The surface this minibinder covers is built from helices and mixes charged, polar and hydrophobic side chains. It belongs to a DUF19 domain-containing protein from Caenorhabditis, and the sequence given may be just one domain of that protein.

Target: MGTIRWIVAVLGLMIGLKTISSETSPFCDDYIRCMEQLEIKQHECLALDKNIRLRSSDSCSRQKWDKKLELNALHMRRAEVARDCVQKNHQDAMLAESTLDEETRKTCTSLHDKFQFAKGFTSEESTTSSGSRKKRSVKRNKRDAKKSSNSKATECRNAAKLWHKQCSALAKCCPLVEDCKQSTAEIMDQIYEGRHKLHDMHVNNCI

Starting binder, 78 residues: MSSFFELFFDDDDDEELYEELKEEYLNGGPYSPESEQEAVEKVMNSKLGKRLQKEYGMTPDFVFLMLESLAKQIELDL

A model of the two together, with the target as the first chain:
Amino acid sequence: MGTIRWIVAVLGLMIGLKTISSETSPFCDDYIRCMEQLEIKQHECLALDKNIRLRSSDSCSRQKWDKKLELNALHMRRAEVARDCVQKNHQDAMLAESTLDEETRKTCTSLHDKFQFAKGFTSEESTTSSGSRKKRSVKRNKRDAKKSSNSKATECRNAAKLWHKQCSALAKCCPLVEDCKQSTAEIMDQIYEGRHKLHDMHVNNCI
Amino acid sequence: MSSFFELFFDDDDDEELYEELKEEYLNGGPYSPESEQEAVEKVMNSKLGKRLQKEYGMTPDFVFLMLESLAKQIELDL
Repeated sequence: MGTIRWIVAVLGLMIGLKTISSETSPFCDDYIRCMEQLEIKQHECLALDKNIRLRSSDSCSRQKWDKKLELNALHMRRAEVARDCVQKNHQDAMLAESTLDEETRKTCTSLHDKFQFAKGFTSEESTTSSGSRKKRSVKRNKRDAKKSSNSKATECRNAAKLWHKQCSALAKCCPLVEDCKQSTAEIMDQIYEGRHKLHDMHVNNCI
Repeated sequence: MSSFFELFFDDDDDEELYEELKEEYLNGGPYSPESEQEAVEKVMNSKLGKRLQKEYGMTPDFVFLMLESLAKQIELDL
């Protein structure tokens, strides 16, 4: 009796949510998804740096690493706040997208299609300039282990740069990104302060 | 796959600007709101910036995102 009505009500809510979601701008949705992936990737890259720095046991490198974690958390929060602003204003997103001129809309459609193939850029094969294919391998075991760790961190940073480039290009196709820029101003102030502290630690060798 | 700016380089002047910005960050210290706005204006007034504005319709806000990408790369390497 009540169970059947409850199941129907839940299914109705999920269908309604899909209908509402289908009214959002595909360009703003791409930006939101892109920023989520960028944030995940940047966190992975910092974890790789931690492992390298902690193994060196350098005290100043550890202190700088802790500050880098704080800065990364601020960058992630800035991206979250900006993303939430875009999502909160979905109705305005559709209206703003309708104001894109025809030439801009064509460019954004091309960017949308181009970034859908980003799967091809995430190949597991290294695209670094190590064209030697490890034919020259003197002292290979120790250097290879160390290079493999640094190579993973370098590959991670390069992937994060690609995501950042994609997200920056997609941002111009979602006019709400500009309108939501002010919502991050306080977090940007904290980022500026944290950068100065990290720089001071680096220059003073943590003294 | 290196810096974000390299996607848009046409000549050595573009690369020289990028290295100048990078060196200024490393030697002069991290951006403040004021110094980052000055860097945005420097890029917008450069040969690269004028080309980006003309060919891609890039605004100062997009240049700001490029500089934020540069800053984040430097932060990771400190």

The effect of each change is inferred from modelling, so structures and outcomes alike are computed, not measured. Each candidate makes one change to the running best, initially the starting binder, and is compared with it.

Problem: Would dropping p.Phe64Tyr from the panel mean missing a better predicted binder?

Solution: No, it is predicted to bind about the same, so the running best stands. Phe64, in the binder's fourth helix, only grazes target Met188 and Tyr192, and tyrosine finds no lasting partner. The pose shifts: binder Leu26 gains a backbone hydrogen bond to target His199, while binder Pro33, Phe62 and Leu76 lose packing contacts. These differences may roughly cancel.

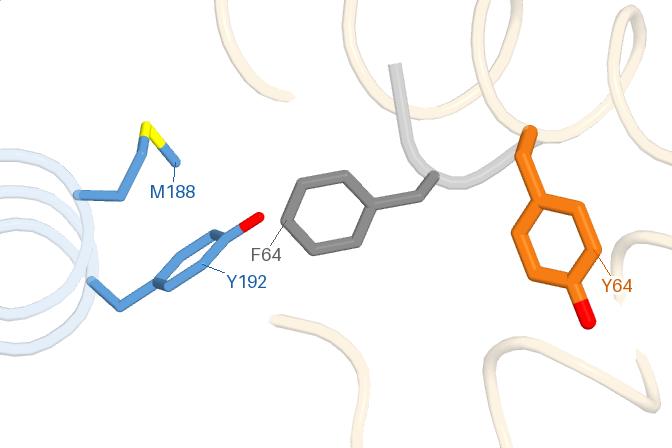
p.Phe64Tyr beside target Met188 and Tyr192, with the old side chain gray, the new one orange and target residues blue. Here and below, any dashes link polar atoms that lie close in one sampled model; the text follows the consensus of the predictions, so the two can differ.

Problem: Does p.Leu76Gln compromise predicted binding relative to the running best?

Solution: Yes, severely, and the change is set aside. Leu76, late in the binder's fourth helix, rests against target Leu46 and makes a backbone hydrogen bond to target Lys68. With glutamine, the binder cannot be placed reliably. Glutamine has the same backbone, so the likelier cause is a polar amide where hydrophobic packing is needed.

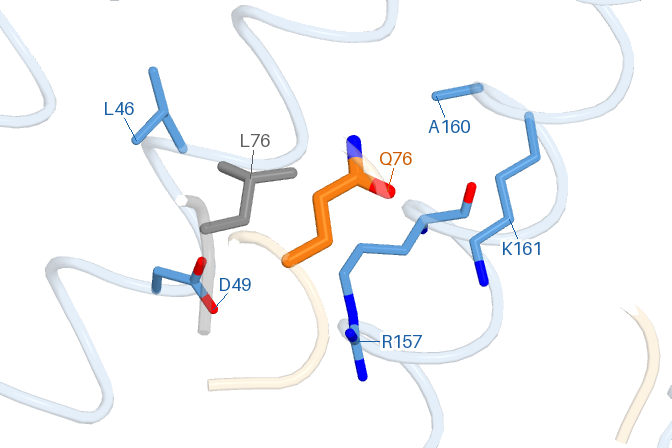
p.Leu76Gln laid onto the earlier pose, near target Leu46, Asp49 and Arg157.

Problem: What does p.Gln73Tyr do to predicted binding?

Solution: It weakens it, so Gln73 stays. This fourth-helix glutamine has no steady partner, whereas tyrosine hydrogen-bonds to the backbone of target Arg157 and lies against Arg157, Ala160 and Lys161. The pose shifts, giving binder Phe4, Asp61 and Phe62 new contacts and parting binder Leu76 from target Leu46. The contacts do not readily explain the decline, but they show that touching more of the target need not help.

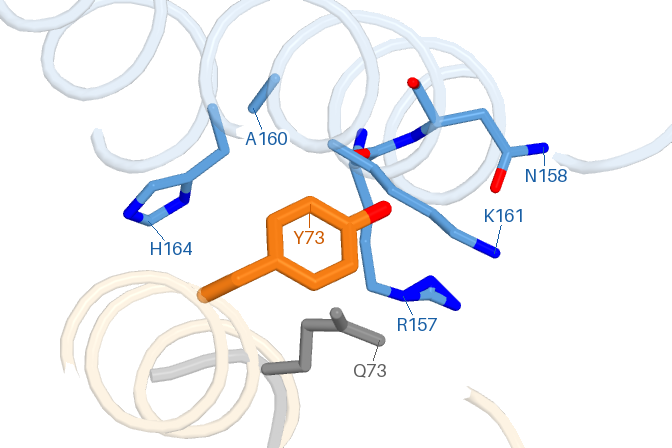
p.Gln73Tyr with target Arg157, Ala160 and Lys161.

Problem: How would modelled binding shift if the binder took on p.Ser69Asp?

Solution: It would probably not shift, and the running best stands. Ser69, in the binder's fourth helix, just brushes target His164, and aspartate makes no stable contact. A negative charge with no partner seems to earn nothing here.

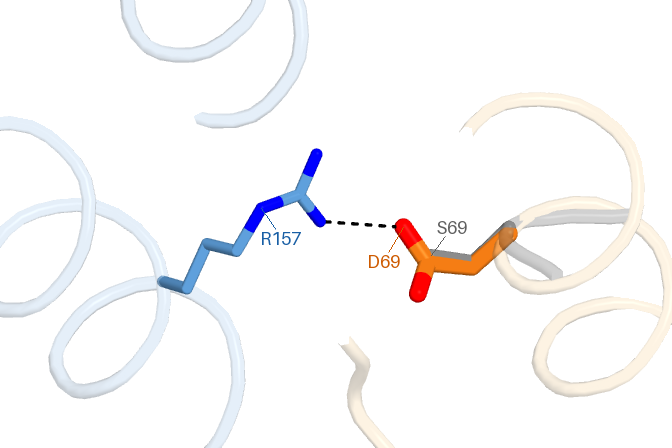
p.Ser69Asp near target Arg157, with the old binder laid onto the new pose.

Problem: Is the p.Glu75His candidate predicted to bind less or more avidly than the running best?

Solution: Much less avidly, so it is discarded. Glu75, in the binder's fourth helix, forms a salt bridge with target Arg195 and packs against both Arg195 and Leu198. The histidine candidate has no dependable pose. A mostly neutral ring cannot replace the carboxylate's attraction to arginine, which may account for the loss.

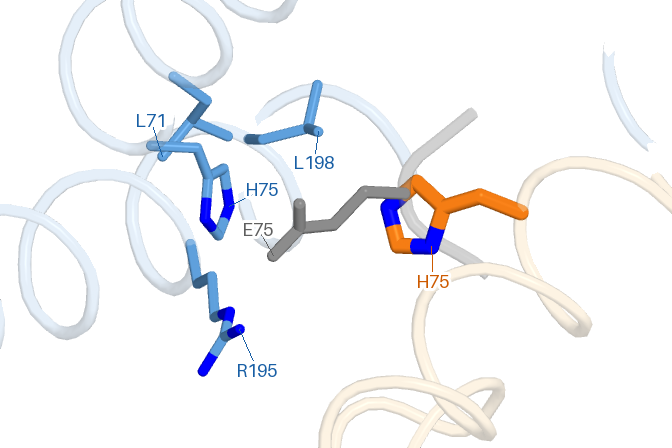
p.Glu75His laid onto the earlier pose, among target Leu71, His75, Arg195 and Leu198.

Problem: Is the p.Lys72Leu candidate expected to hold the target more tightly?

Solution: Seemingly not; its predicted grip loosens, and Lys72 stays. From the binder's fourth helix, this lysine hydrogen-bonds to target Gln42 and lies along target His75. Leucine keeps neither contact, plausibly because it is shorter and lacks a polar tip.

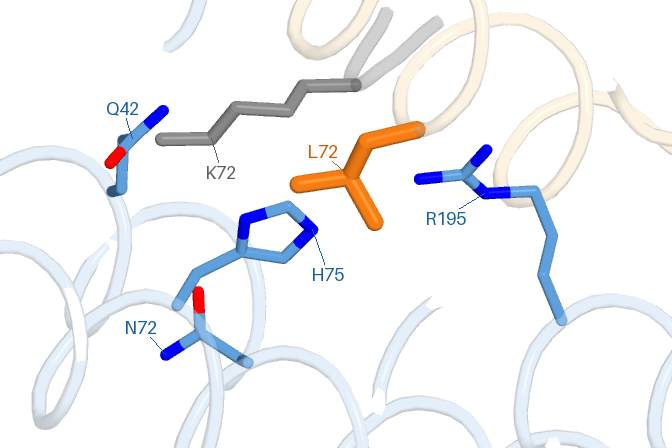
p.Lys72Leu with target Gln42 and His75.

Problem: Would leaving out p.Leu78Lys mean missing a better predicted binder?

Solution: No, drop it; predicted binding declines sharply. Leu78, the binder's last residue, nestles against target Leu198 and His202 and makes a backbone hydrogen bond to target Lys64. With lysine, the placement of the binder becomes uncertain. A positive charge probably suits this partly hydrophobic patch poorly, especially with target lysines nearby.

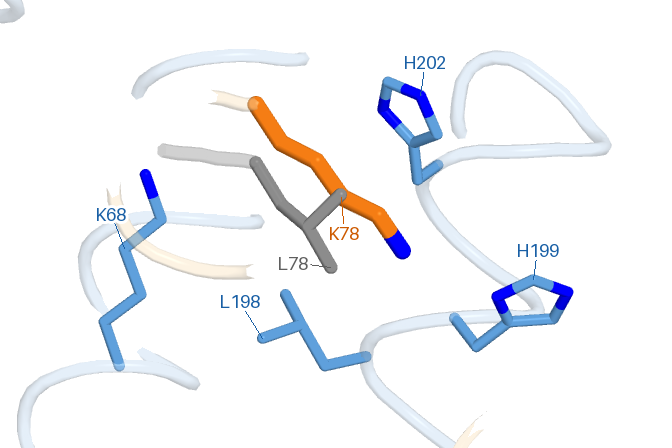
p.Leu78Lys laid onto the earlier pose, near target Lys68, Leu198 and His202.

Problem: Does p.Glu68Arg compromise modelled binding?

Solution: Yes, heavily, and it is not kept. Glu68, in the binder's fourth helix, pairs with target Arg195, the same arginine that binder Glu75 engages. No trustworthy pose emerges with arginine. Reversing the charge removes a salt bridge and presumably adds repulsion.

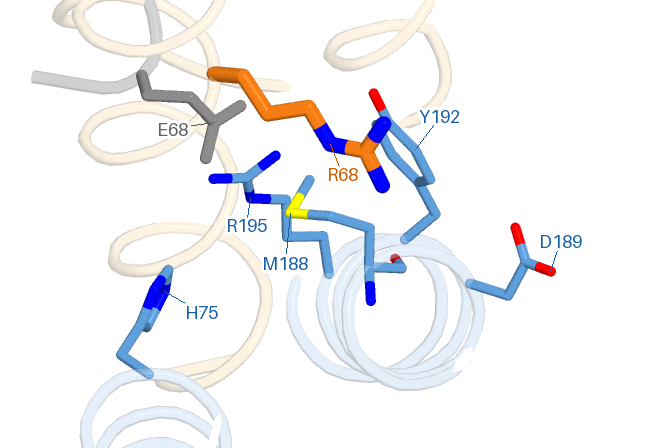
p.Glu68Arg laid onto the earlier pose, near target Met188, Tyr192 and Arg195.

Problem: What is p.Pro33Trp predicted to do to binding?

Solution: It weakens it, and the running best stands. Pro33, in the binder's second helix, sits against target Tyr192. Tryptophan could in principle stack on a tyrosine, but this candidate's pose is too uncertain to assign contacts. Its broad, rigid rings may fit the spot poorly.

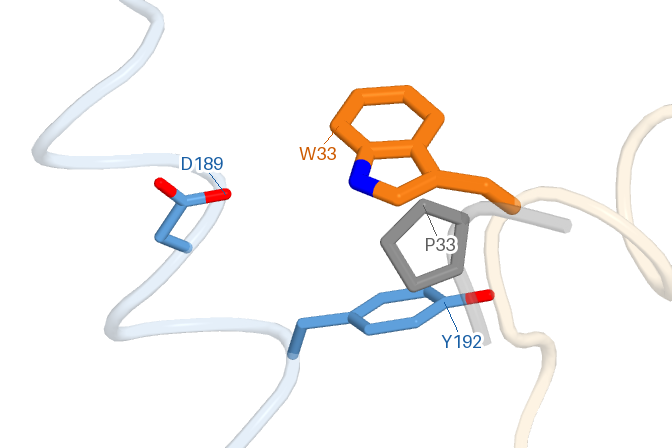
p.Pro33Trp beside target Asp189 and Tyr192.

Problem: How would predicted binding shift with p.Glu75Lys?

Solution: It would likely weaken greatly, so the change is rejected. Lysine puts a positive charge where binder Glu75 pairs with target Arg195, and the binder has no well-defined placement. Its hydrocarbon stem could still reach target Leu198, which suggests that charge is the trouble.

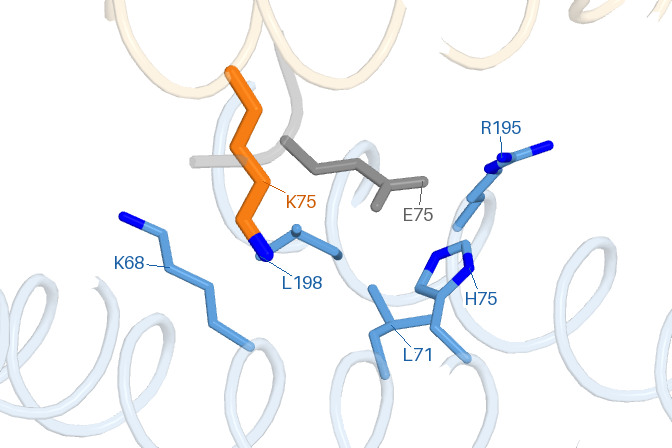
p.Glu75Lys laid onto the earlier pose, near target Lys68, Arg195 and Leu198.

Problem: Is the p.Glu75Arg candidate modelled as binding less or more avidly than the running best?

Solution: Far less avidly, and it too is dropped. The salt bridge to target Arg195 is no longer possible, and no reliable pose is found. Histidine, lysine and arginine all lack glutamate's negative charge, the simplest explanation for their shared result.

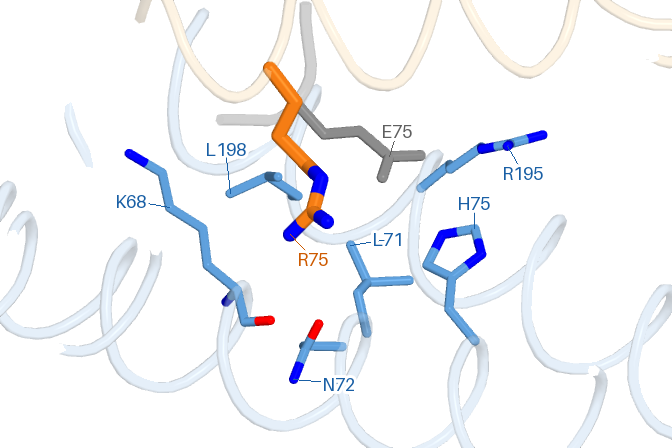
p.Glu75Arg laid onto the earlier pose, near target Lys68, Arg195 and Leu198.

Problem: Is the p.Glu68Lys candidate predicted to hold on more tightly?

Solution: Seemingly not; its modelled grip loosens greatly, so Glu68 stays. Lysine cannot form the salt bridge with target Arg195, and the pose is again uncertain. Two differently shaped positive side chains fare alike here, pointing to charge more than shape.

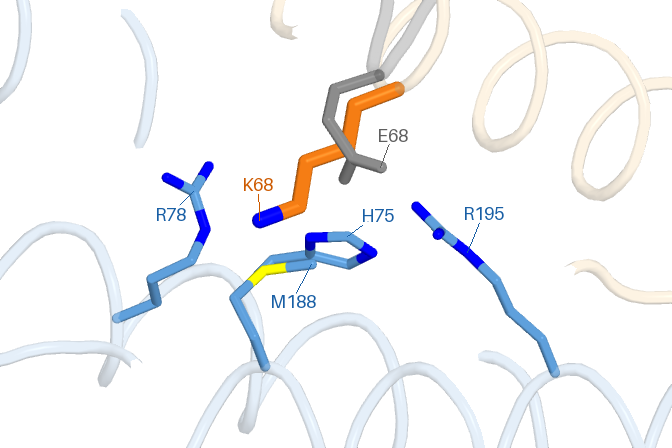
p.Glu68Lys laid onto the earlier pose, near target Arg78, Met188 and Arg195.

Problem: Would dropping p.Glu68Met mean missing a better predicted binder?

Solution: No, drop it; predicted binding falls steeply, with no convincing pose. Methionine is flexible and close to glutamate in length, but uncharged. Repulsion therefore cannot be the whole story at binder position 68, and the attraction to target Arg195 appears to matter in itself.

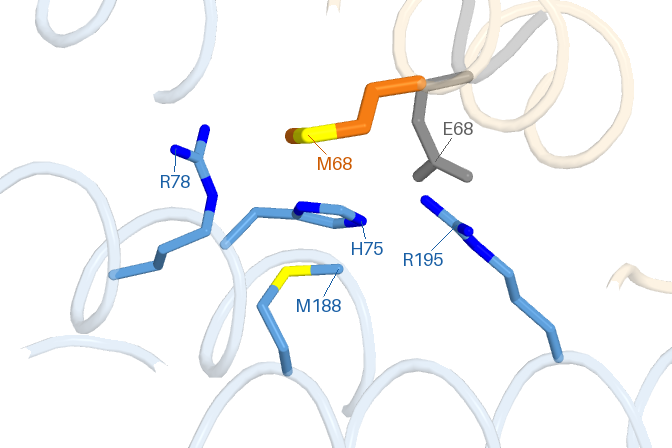
p.Glu68Met with target Arg78, Met188 and Arg195.

Problem: Does p.Glu75Asp compromise predicted binding?

Solution: No, it is an improvement and becomes the running best. Aspartate keeps the salt bridge with target Arg195 and the packing against Leu198, and adds a hydrogen bond to target His199. Binder Tyr25 also comes to rest against Arg195 and His199, hydrogen-bonding to the latter. The shorter side chain seems to preserve the needed charge while allowing a closer fit.

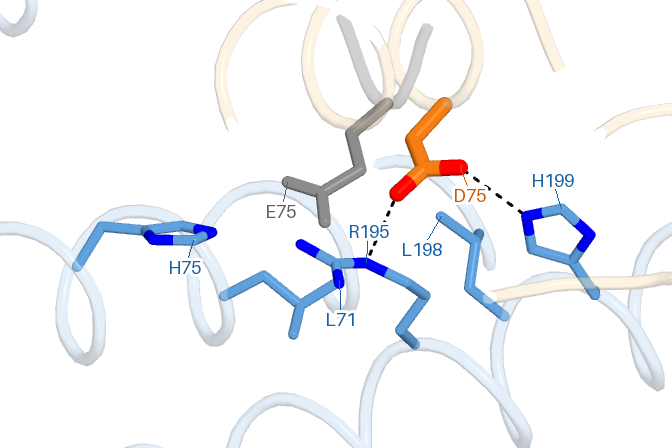
p.Glu75Asp with target Arg195, Leu198 and His199.

Problem: What does p.Pro33Lys do to modelled binding?

Solution: It strengthens it, and is carried forward alongside p.Glu75Asp. Lysine packs against target Tyr192 as proline does, while binder Leu76 loses a contact with target Asp49. These contacts do not explain the gain. One possibility is that a slender, flexible chain settles along the tyrosine better than either proline or tryptophan.

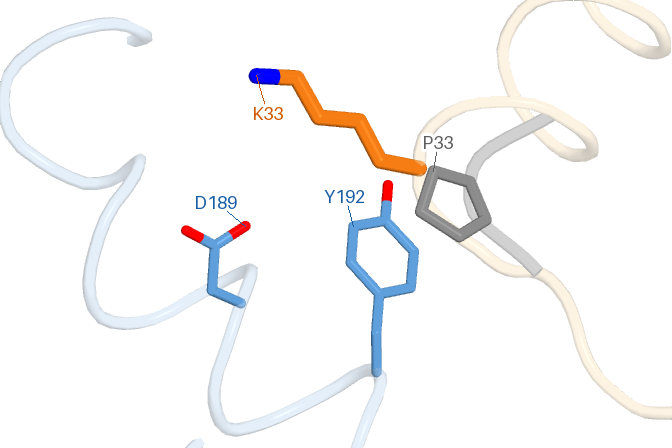
p.Pro33Lys beside target Asp189 and Tyr192.

Problem: How would predicted binding shift if the binder took on p.Leu65Glu?

Solution: It would probably strengthen, and the change joins the running best. Leu65, in the binder's fourth helix, only skims target Tyr31 and Ala171. Glutamate forms salt bridges with target Arg78 and Lys181, hydrogen-bonds to His164, and packs against His164 and Ser168. Elsewhere, binder Glu68 gains packing with target Met188 and binder Leu76 with target Asp49 and Trp65, though binder Lys72 loses a salt bridge to target Glu39. The gain likely comes from offering an acid to a basic, polar patch that leucine leaves unused.

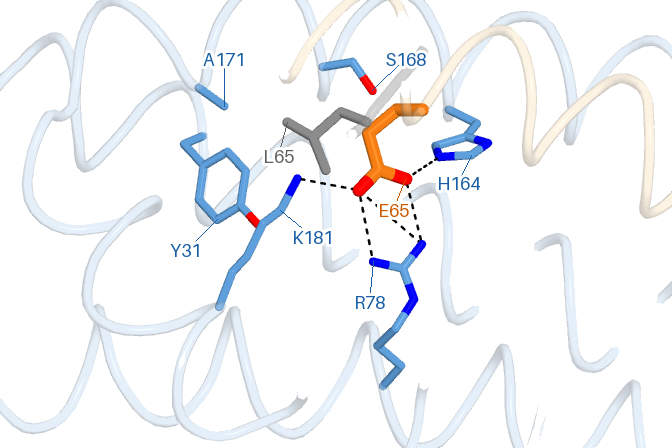
p.Leu65Glu with target Arg78, His164, Ser168 and Lys181.

Problem: Is the p.Glu68Asn candidate predicted to bind less or more avidly than the running best?

Solution: Less avidly, so Glu68 is retained. Asparagine trades the salt bridge to target Arg195 for a hydrogen bond and gives up the packing with target Met188. Binder Glu36 picks up a salt bridge to Arg195, but binder Leu76 slips away from target Asp49 and Trp65. A short, neutral amide appears to be an incomplete substitute for the acid.

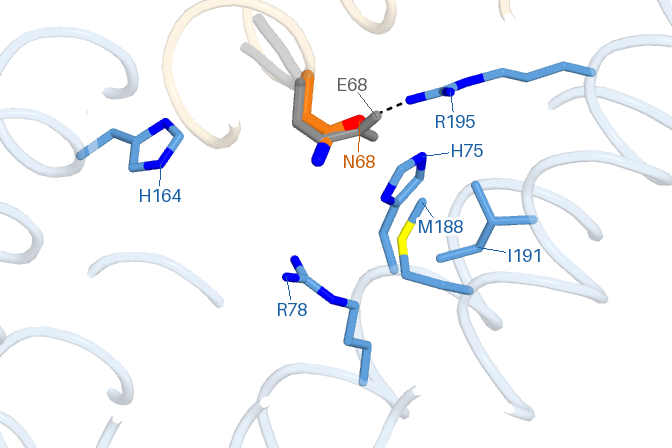
p.Glu68Asn with target Met188 and Arg195.

The best design overall carries p.Pro33Lys, p.Leu65Glu and p.Glu75Asp. It is predicted to bind far better than the starting binder, with a confidently modelled interface.

Final binder: MSSFFELFFDDDDDEELYEELKEEYLNGGPYSKESEQEAVEKVMNSKLGKRLQKEYGMTPDFVFEMLESLAKQIDLDL

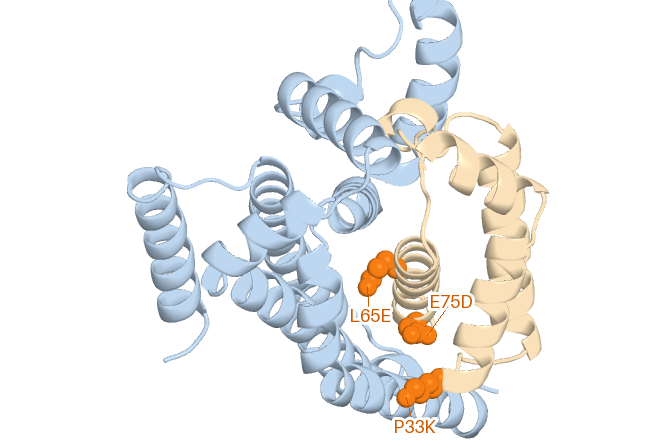
The whole final complex, with the target pale blue, the binder pale orange and the side chains that differ from the start as orange spheres.

For this target, the predictions favor acids on the binder's fourth helix, each facing a basic partner. Glutamate at 68 and aspartate at 75 engage target Arg195, and glutamate at 65 reaches target Arg78 and Lys181. They also favor leucine at binder positions 76 and 78, the latter against target Leu198 and His202, and lysine at 72 along target His75 and at 33 against target Tyr192.

The predictions argue against neutral or positive replacements at binder positions 68 and 75, polar or charged substitutes for the end leucines, leucine at 72, and bulky aromatics at 33 or 73. Tyrosine at 64 and aspartate at 69 find no steady partner and bring no expected benefit.